Nanobody Binding to a Bacterial GDP-Mannose Pyrophosphatase

An arginine projects from a helix of bacterial GDP-mannose pyrophosphatase, with small hydrophobic residues beside it and acidic loop residues nearby. A nanobody was modelled against this site. All structures and binding outcomes came from prediction, and none was tested at the bench.

Target sequence: MPFELIKSETLLKGRAFAIRRDWLKTPDGRETKYDIIEHGGSVILVPLDADGNLLFVRQYRHAAGTDLLELPAGTLDEGEEPAVCAAREIREETGFAAGTLEKIGEFYLAPGYSTEFMVVYLATDLKHDPLEADADEFLSVEKIPVKQALEMAEKGGIPDAKSLAALLLAQRYLW

Starting nanobody: EVQLVESGGGLVQAGGSLRLSCVASGITEPLDQMAWYRQPPGNERDWVATIIGGIPVYADSVKGRFTVSRDNAKNTLYLQMNSLEPEDTATYYCWDRKYKIWGQGTLVTVSS

Backbone model:
Amino acid sequence: MPFELIKSETLLKGRAFAIRRDWLKTPDGRETKYDIIEHGGSVILVPLDADGNLLFVRQYRHAAGTDLLELPAGTLDEGEEPAVCAAREIREETGFAAGTLEKIGEFYLAPGYSTEFMVVYLATDLKHDPLEADADEFLSVEKIPVKQALEMAEKGGIPDAKSLAALLLAQRYLW
Amino acid sequence: EVQLVESGGGLVQAGGSLRLSCVASGITEPLDQMAWYRQPPGNERDWVATIIGGIPVYADSVKGRFTVSRDNAKNTLYLQMNSLEPEDTATYYCWDRKYKIWGQGTLVTVSS
Repeated sequence: MPFELIKSETLLKGRAFAIRRDWLKTPDGRETKYDIIEHGGSVILVPLDADGNLLFVRQYRHAAGTDLLELPAGTLDEGEEPAVCAAREIREETGFAAGTLEKIGEFYLAPGYSTEFMVVYLATDLKHDPLEADADEFLSVEKIPVKQALEMAEKGGIPDAKSLAALLLAQRYLW
Repeated sequence: EVQLVESGGGLVQAGGSLRLSCVASGITEPLDQMAWYRQPPGNERDWVATIIGGIPVYADSVKGRFTVSRDNAKNTLYLQMNSLEPEDTATYYCWDRKYKIWGQGTLVTVSS
């Protein structure tokens, strides 16, 4: 049952997200509060080339304190459609334009504390056609055969939840 | 001052075609990412198509019927609309990502 919203207050506005506090009334009449990471939404891509490889990126994730192997992903600009974001992000991060983008799923990334909602795209018919990368992006592209990528995911070699979820949703297209 | 000015709207019978133009003025370099949106009467503004570095992306409702293109020499974005339906009736707006600006809109009315 949804809780009744009493009020909201923004606690912090950052560049990537805001933090808000919501005061709520539970169905049994008690008051509670949640601190929510307010995020505008994002896309994640499963880029499959003609040779049967998936294109991953490797980048430093400060919150994890390490480089992570991830499927390409990006945050929507204000008012940007997910399909437009996907078409832009794959070119910026991997240097390849997708001839075909197919929405294959969607999910909340961390709904216990974040509004971030991701849309998943299978990207095929890849052609090298880069866009300029963001000045703050320091990433490298790794091509990994589909079978190897799925084995890595099963064995804990891809400790990134959005990538695991996207691979699961993509399985029926990857054989 | 950067401005977007749409033109080419009008009244057309179902099944007909129109070509919309959006001229960008006051710019010093070509705009990389531009889009068309439309606002049906009494409704919210809907995305129609975007062009990113020469590559188009379309809303499902217009795929195969509409074509977006750009003439960099004229700083003009085009929307070729074919096989028009009454549901395409709307004010069409041009939008630019770099300056985050809208044009004034041009009305397209498709009669049955």

Residues are numbered sequentially along each chain, not by an antibody scheme. The nanobody's CDR3 residue Arg97 lay against that arginine, target Arg88, despite their like charges, and formed a salt bridge with target Asp77. Framework Trp47 rested on target Glu81 and Val84, and CDR2 residues Thr50, Ile52 and Val57 covered the helix. Each design was compared with the reference, the best design up to that point, beginning with this one.

1. Changing Ile52 to Met and Val57 to Lys, both in CDR2, was predicted to impair binding. Ile52 had lain against target Ala87 and Arg88, with a backbone hydrogen bond to Arg91, while Val57 covered target Ala83. The mutant could not be placed with confidence. A charged lysine may have suited the nonpolar alanine poorly, but the two mutations could not be separated.

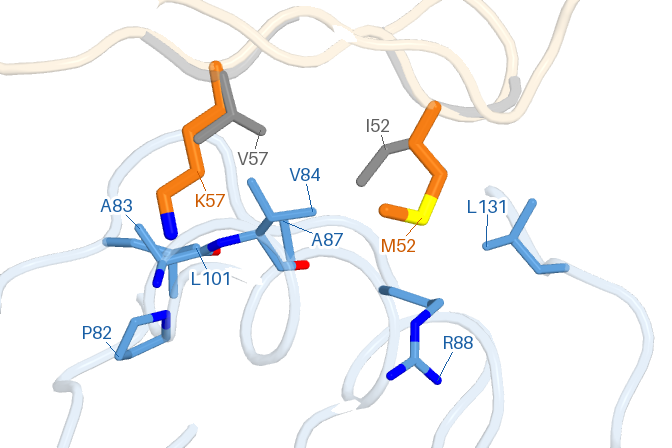
Ile52 to Met and Val57 to Lys, laid onto the reference pose near target Ala83, Ala87 and Arg88, with old side chains gray, new ones orange and target residues blue. Throughout, dashed lines are the polar contacts of just the one model drawn; only those that persist from model to model count as bonds in the text.

2. Gly53 to Lys in CDR2, with Arg97 to Leu in CDR3, was inferior by the score. Gly53 had only grazed target Arg91, and no dependable pose emerged for the mutant. Leucine could not keep the salt bridge to target Asp77, and lysine may have brought a positive charge too near Arg91.

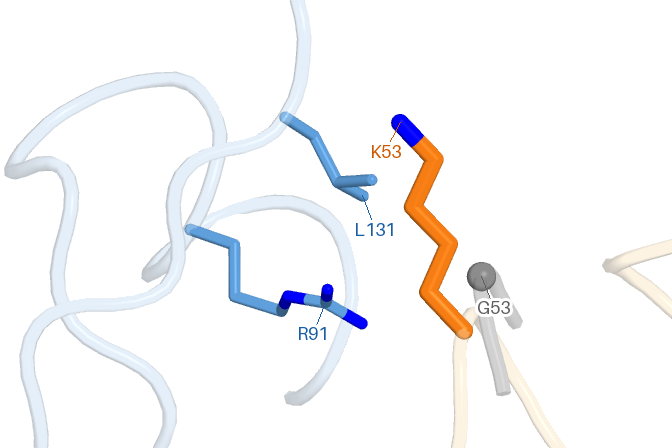
Gly53 to Lys, with target Arg91 and Leu131.

3. Gly53 to Leu with Arg97 to Tyr was also predicted to impair binding, and the pose was again uncertain. Both this design and the previous one removed the charge that paired with target Asp77 and put a side chain on a flexible glycine position. Either could have been responsible.

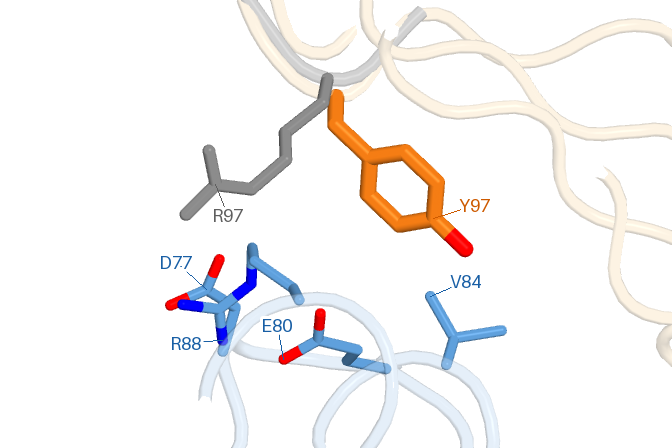
Arg97 to Tyr, laid onto the reference pose near target Asp77, Val84 and Arg88.

4. The CDR2 pair Gly53 to Tyr and Ile55 to Leu scored as inferior. Ile55 had brushed target Arg91, Ala97 and Asp129, and the mutant's contacts could not be assigned reliably. Arg97 was intact this time, so the shared feature of designs 2 to 4 was the loss of Gly53, hinting that the loop needed its small size or flexibility.

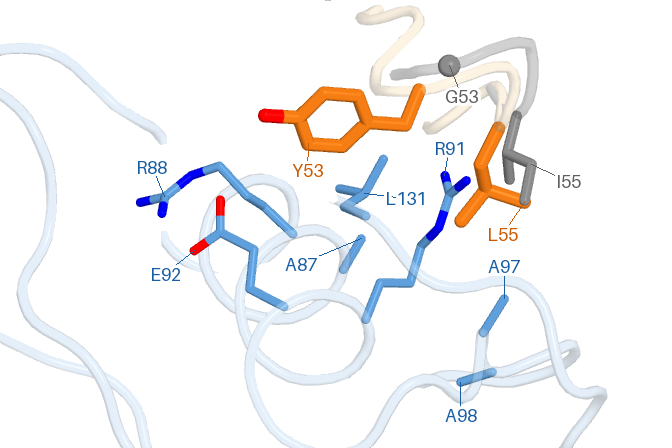
Gly53 to Tyr and Ile55 to Leu, laid onto the reference pose near target Arg91, Ala97 and Leu131.

5. Ile52 to Trp, on its own, was predicted to impair binding. The isoleucine's fit against target Ala87 and Arg88 gave way to an unresolved pose. The indole ring may have been too bulky to lie against the helix.

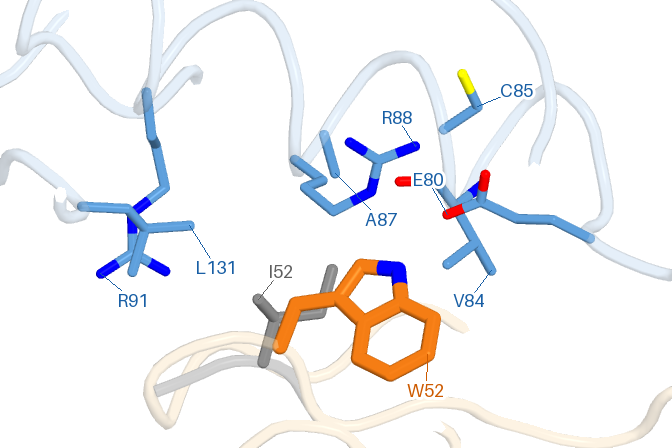
Ile52 to Trp, laid onto the reference pose near target Ala87, Arg88 and Arg91.

6. Ile52 to Val, also alone, was inferior by the score. Valine is just one carbon shorter, yet the model no longer placed the nanobody securely on target Ala87 and Arg88. Excess bulk therefore could not explain every loss at this position.

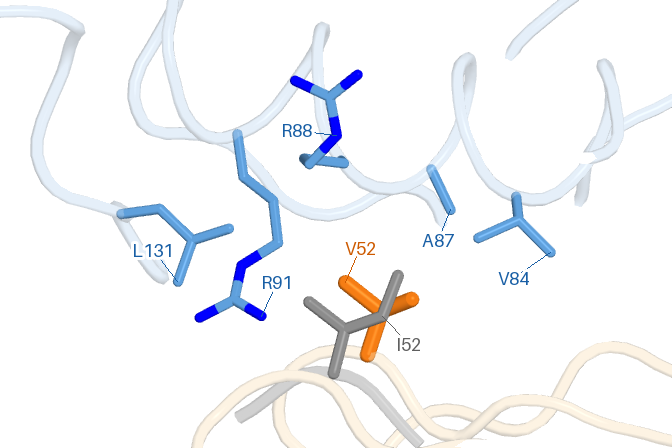
Ile52 to Val, with target Ala87, Arg88 and Arg91.

7. Combining Ile52 to Val with Val57 to Leu was predicted to impair binding. A longer side chain at the position facing target Ala83 did not restore a credible pose. The starting design remained the reference.

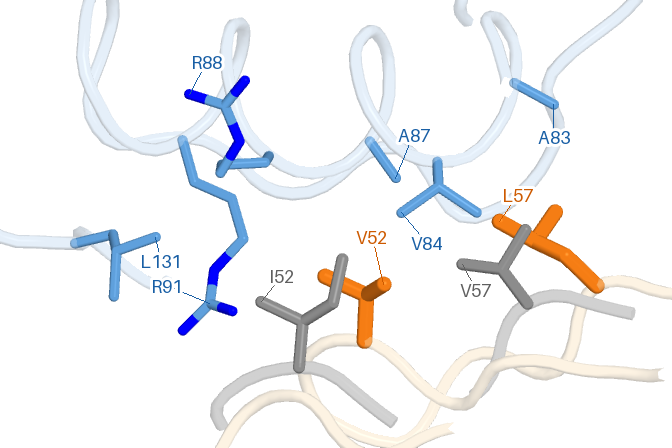
Ile52 to Val and Val57 to Leu, with target Ala83, Val84, Ala87 and Arg88.

8. Ile52 to Val with Gly54 to Asp, both in CDR2, was far superior by the score. Val52 retained the contacts with target Ala87 and Arg88 but lost the backbone hydrogen bond to Arg91, which now formed a salt bridge with the nanobody's Asp32 in CDR1. Since Val52 alone had been inferior, adding Asp54 made the difference. Like the glycine before it, however, Asp54 had no consistent target contact, so it may have acted indirectly by shaping the loop. This design became the reference.

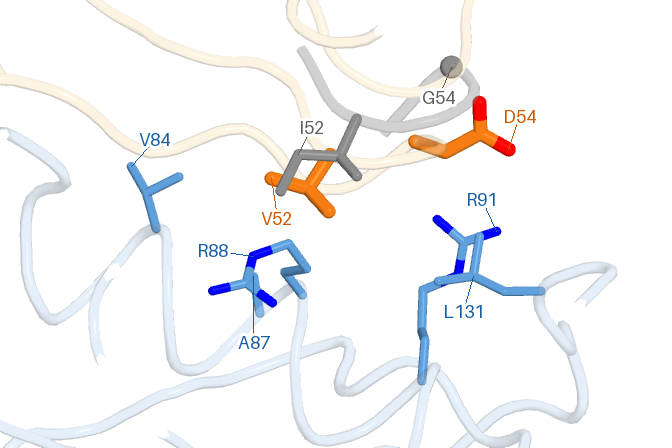
Ile52 to Val and Gly54 to Asp, with target Ala87, Arg88 and Arg91.

9. Gln33 to Ile and Met34 to Arg in CDR1, together with Ile55 to Leu in CDR2, were predicted to improve binding. Gln33 had only skimmed target Glu80, Val84 and Arg88, whereas Ile33 settled on Arg88, whose long stem offers nonpolar surface. Leu55 reached target Leu101 on a strand, replacing faint contacts with Ala97, Ala98 and Gly99. Position 34 made no lasting contact before or after. Better hydrophobic packing was a plausible cause, though no single mutation could be credited. All three were carried forward.

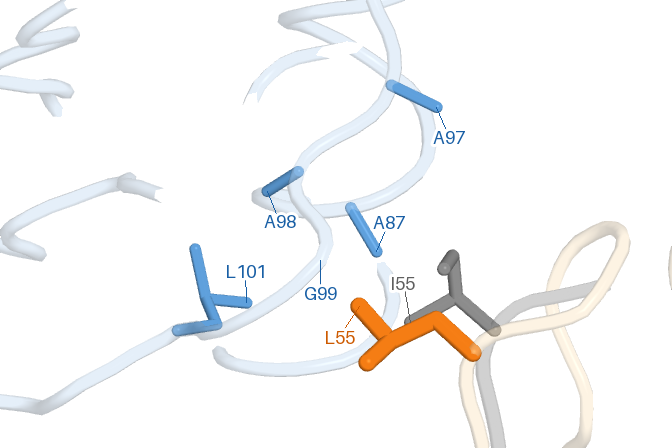
Ile55 to Leu, with target Ala97, Ala98, Gly99 and Leu101.

10. Leu55 to Met with Val57 to Leu left predicted binding about unchanged. Met55 stretched along target Ala98, Gly99, Thr100 and Leu101, and Leu57 covered target Ala83 and Val84 as valine had. Broader contact brought no net gain, and the reference was kept.

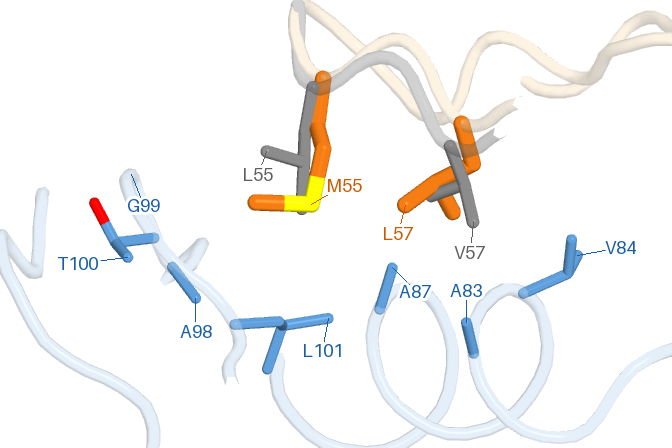
Leu55 to Met and Val57 to Leu, with target Ala83, Val84 and Ala98 to Leu101.

11. Ile33 to Gly with Leu55 to Val was far inferior by the score, and no trustworthy pose remained. Glycine removed the side chain that had rested on target Arg88, and valine was probably too short to reach target Leu101. The result suggested that at least one of these contacts mattered greatly.

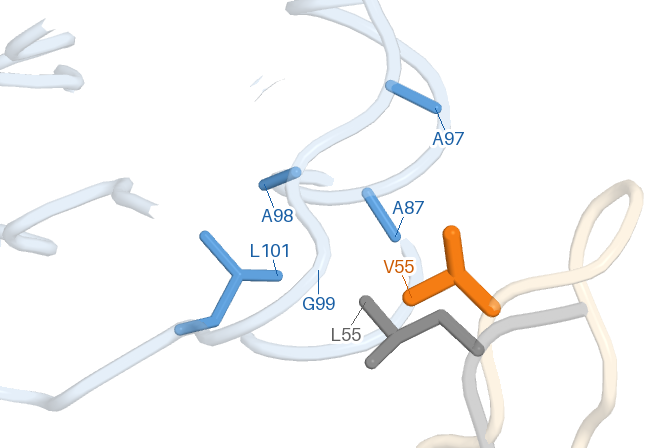
Leu55 to Val, with target Ala98, Gly99 and Leu101.

12. Asp32 to Tyr with Val57 to Leu was predicted to impair binding severely. Tyr32 lay against target Leu131 but gave up the salt bridge with target Arg91. Leu57 still covered target Ala83 and Val84, as it had in design 10 without a net penalty, so the lost charge pair was the likelier cause.

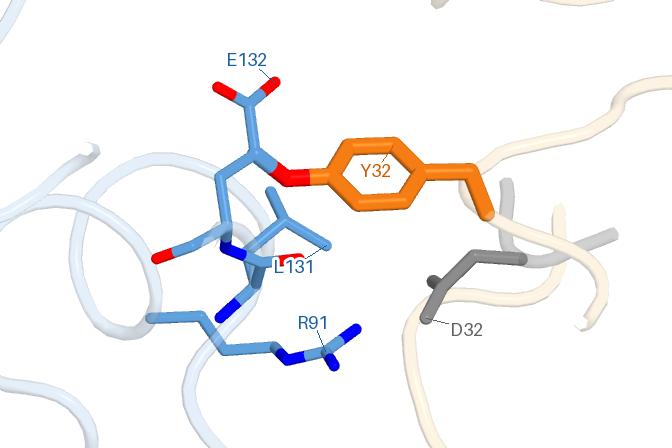
Asp32 to Tyr, with target Arg91, Leu131 and Glu132.

13. Returning Val52 to Ile was far inferior by the score. Val52 had sat on target Ala87, and with isoleucine the pose became uncertain. The preference was the reverse of that in design 6, so it evidently depended on the surrounding mutations, perhaps because the loop now left less room.

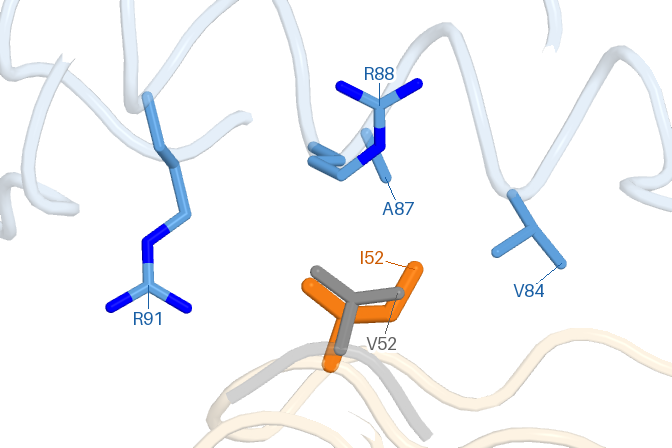
Val52 to Ile, with target Val84, Ala87, Arg88 and Arg91.

14. Val57 to Ile was predicted to improve binding. Both side chains contacted target Ala83 and Val84, so no new partner explained the gain. Isoleucine keeps valine's branching next to the backbone and adds a carbon, which may have filled this nonpolar patch more closely. This design became the reference.

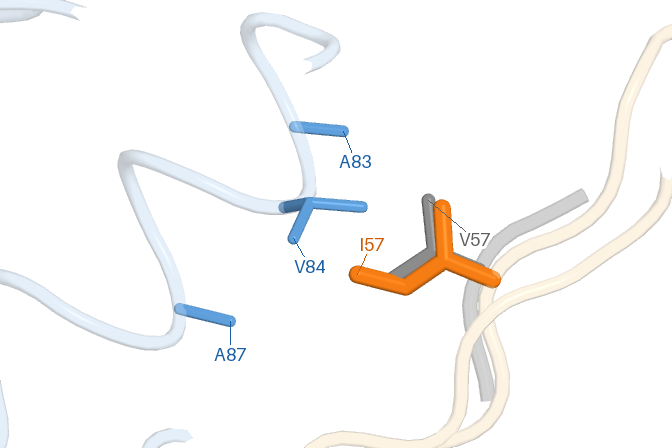
Val57 to Ile, with target Ala83, Val84 and Ala87.

15. Asp32 to Ser was inferior by the score. Asp32 had formed a salt bridge with target Arg91 and touched target Leu131, whereas Ser32 kept only a hydrogen bond to Arg91. The nanobody's Asp54 also came near the like charge of target Asp129. As with tyrosine, a neutral side chain appeared to be a poorer partner for the arginine.

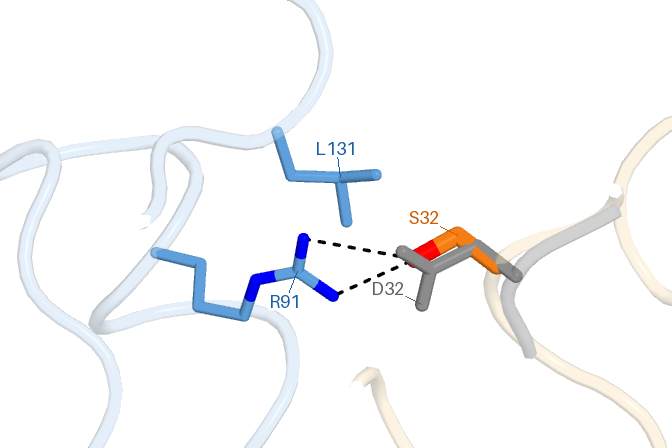
Asp32 to Ser, with target Arg91 and Leu131.

Design 14 was the best overall, far superior to the start by the score and with a confidently predicted interface. It differed from the start at Ile33, Arg34, Val52, Asp54, Leu55 and Ile57.

Final nanobody: EVQLVESGGGLVQAGGSLRLSCVASGITEPLDIRAWYRQPPGNERDWVATIVGDLPIYADSVKGRFTVSRDNAKNTLYLQMNSLEPEDTATYYCWDRKYKIWGQGTLVTVSS

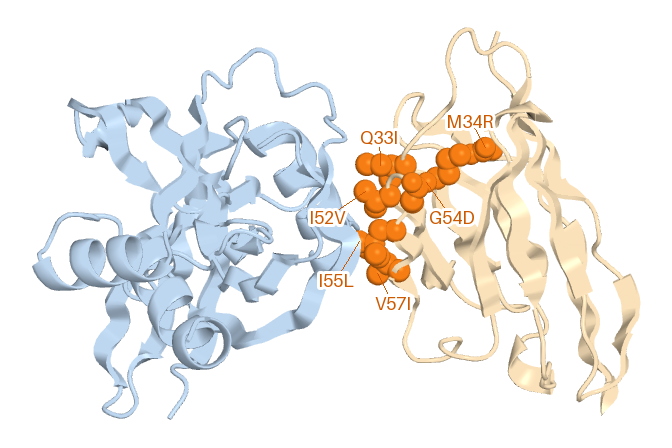
The final complex, with the target pale blue, the nanobody pale orange and side chains that differ from the start as orange spheres.

For this target, the predictions favored a hydrophobic core flanked by charge pairs. Nanobody Asp32 paired with target Arg91, and Arg97 with target Asp77, although Arg97 was never replaced alone. Between them, the helix was best matched by branched aliphatic side chains: Ile33 on target Arg88, Val52 on Ala87, and Ile57 on Ala83 and Val84. Position 55 suited leucine or methionine, long enough to reach target Leu101. Trp47 and Thr50 kept contacts with target Glu81 and Val84, respectively, but were never varied. Val52 was favored only in designs that also had Asp54, and Gly53 appeared safest left alone. The predictions argued against a neutral residue at 32, anything larger than valine at 52 in the final setting, and shortening positions 33 and 55 together.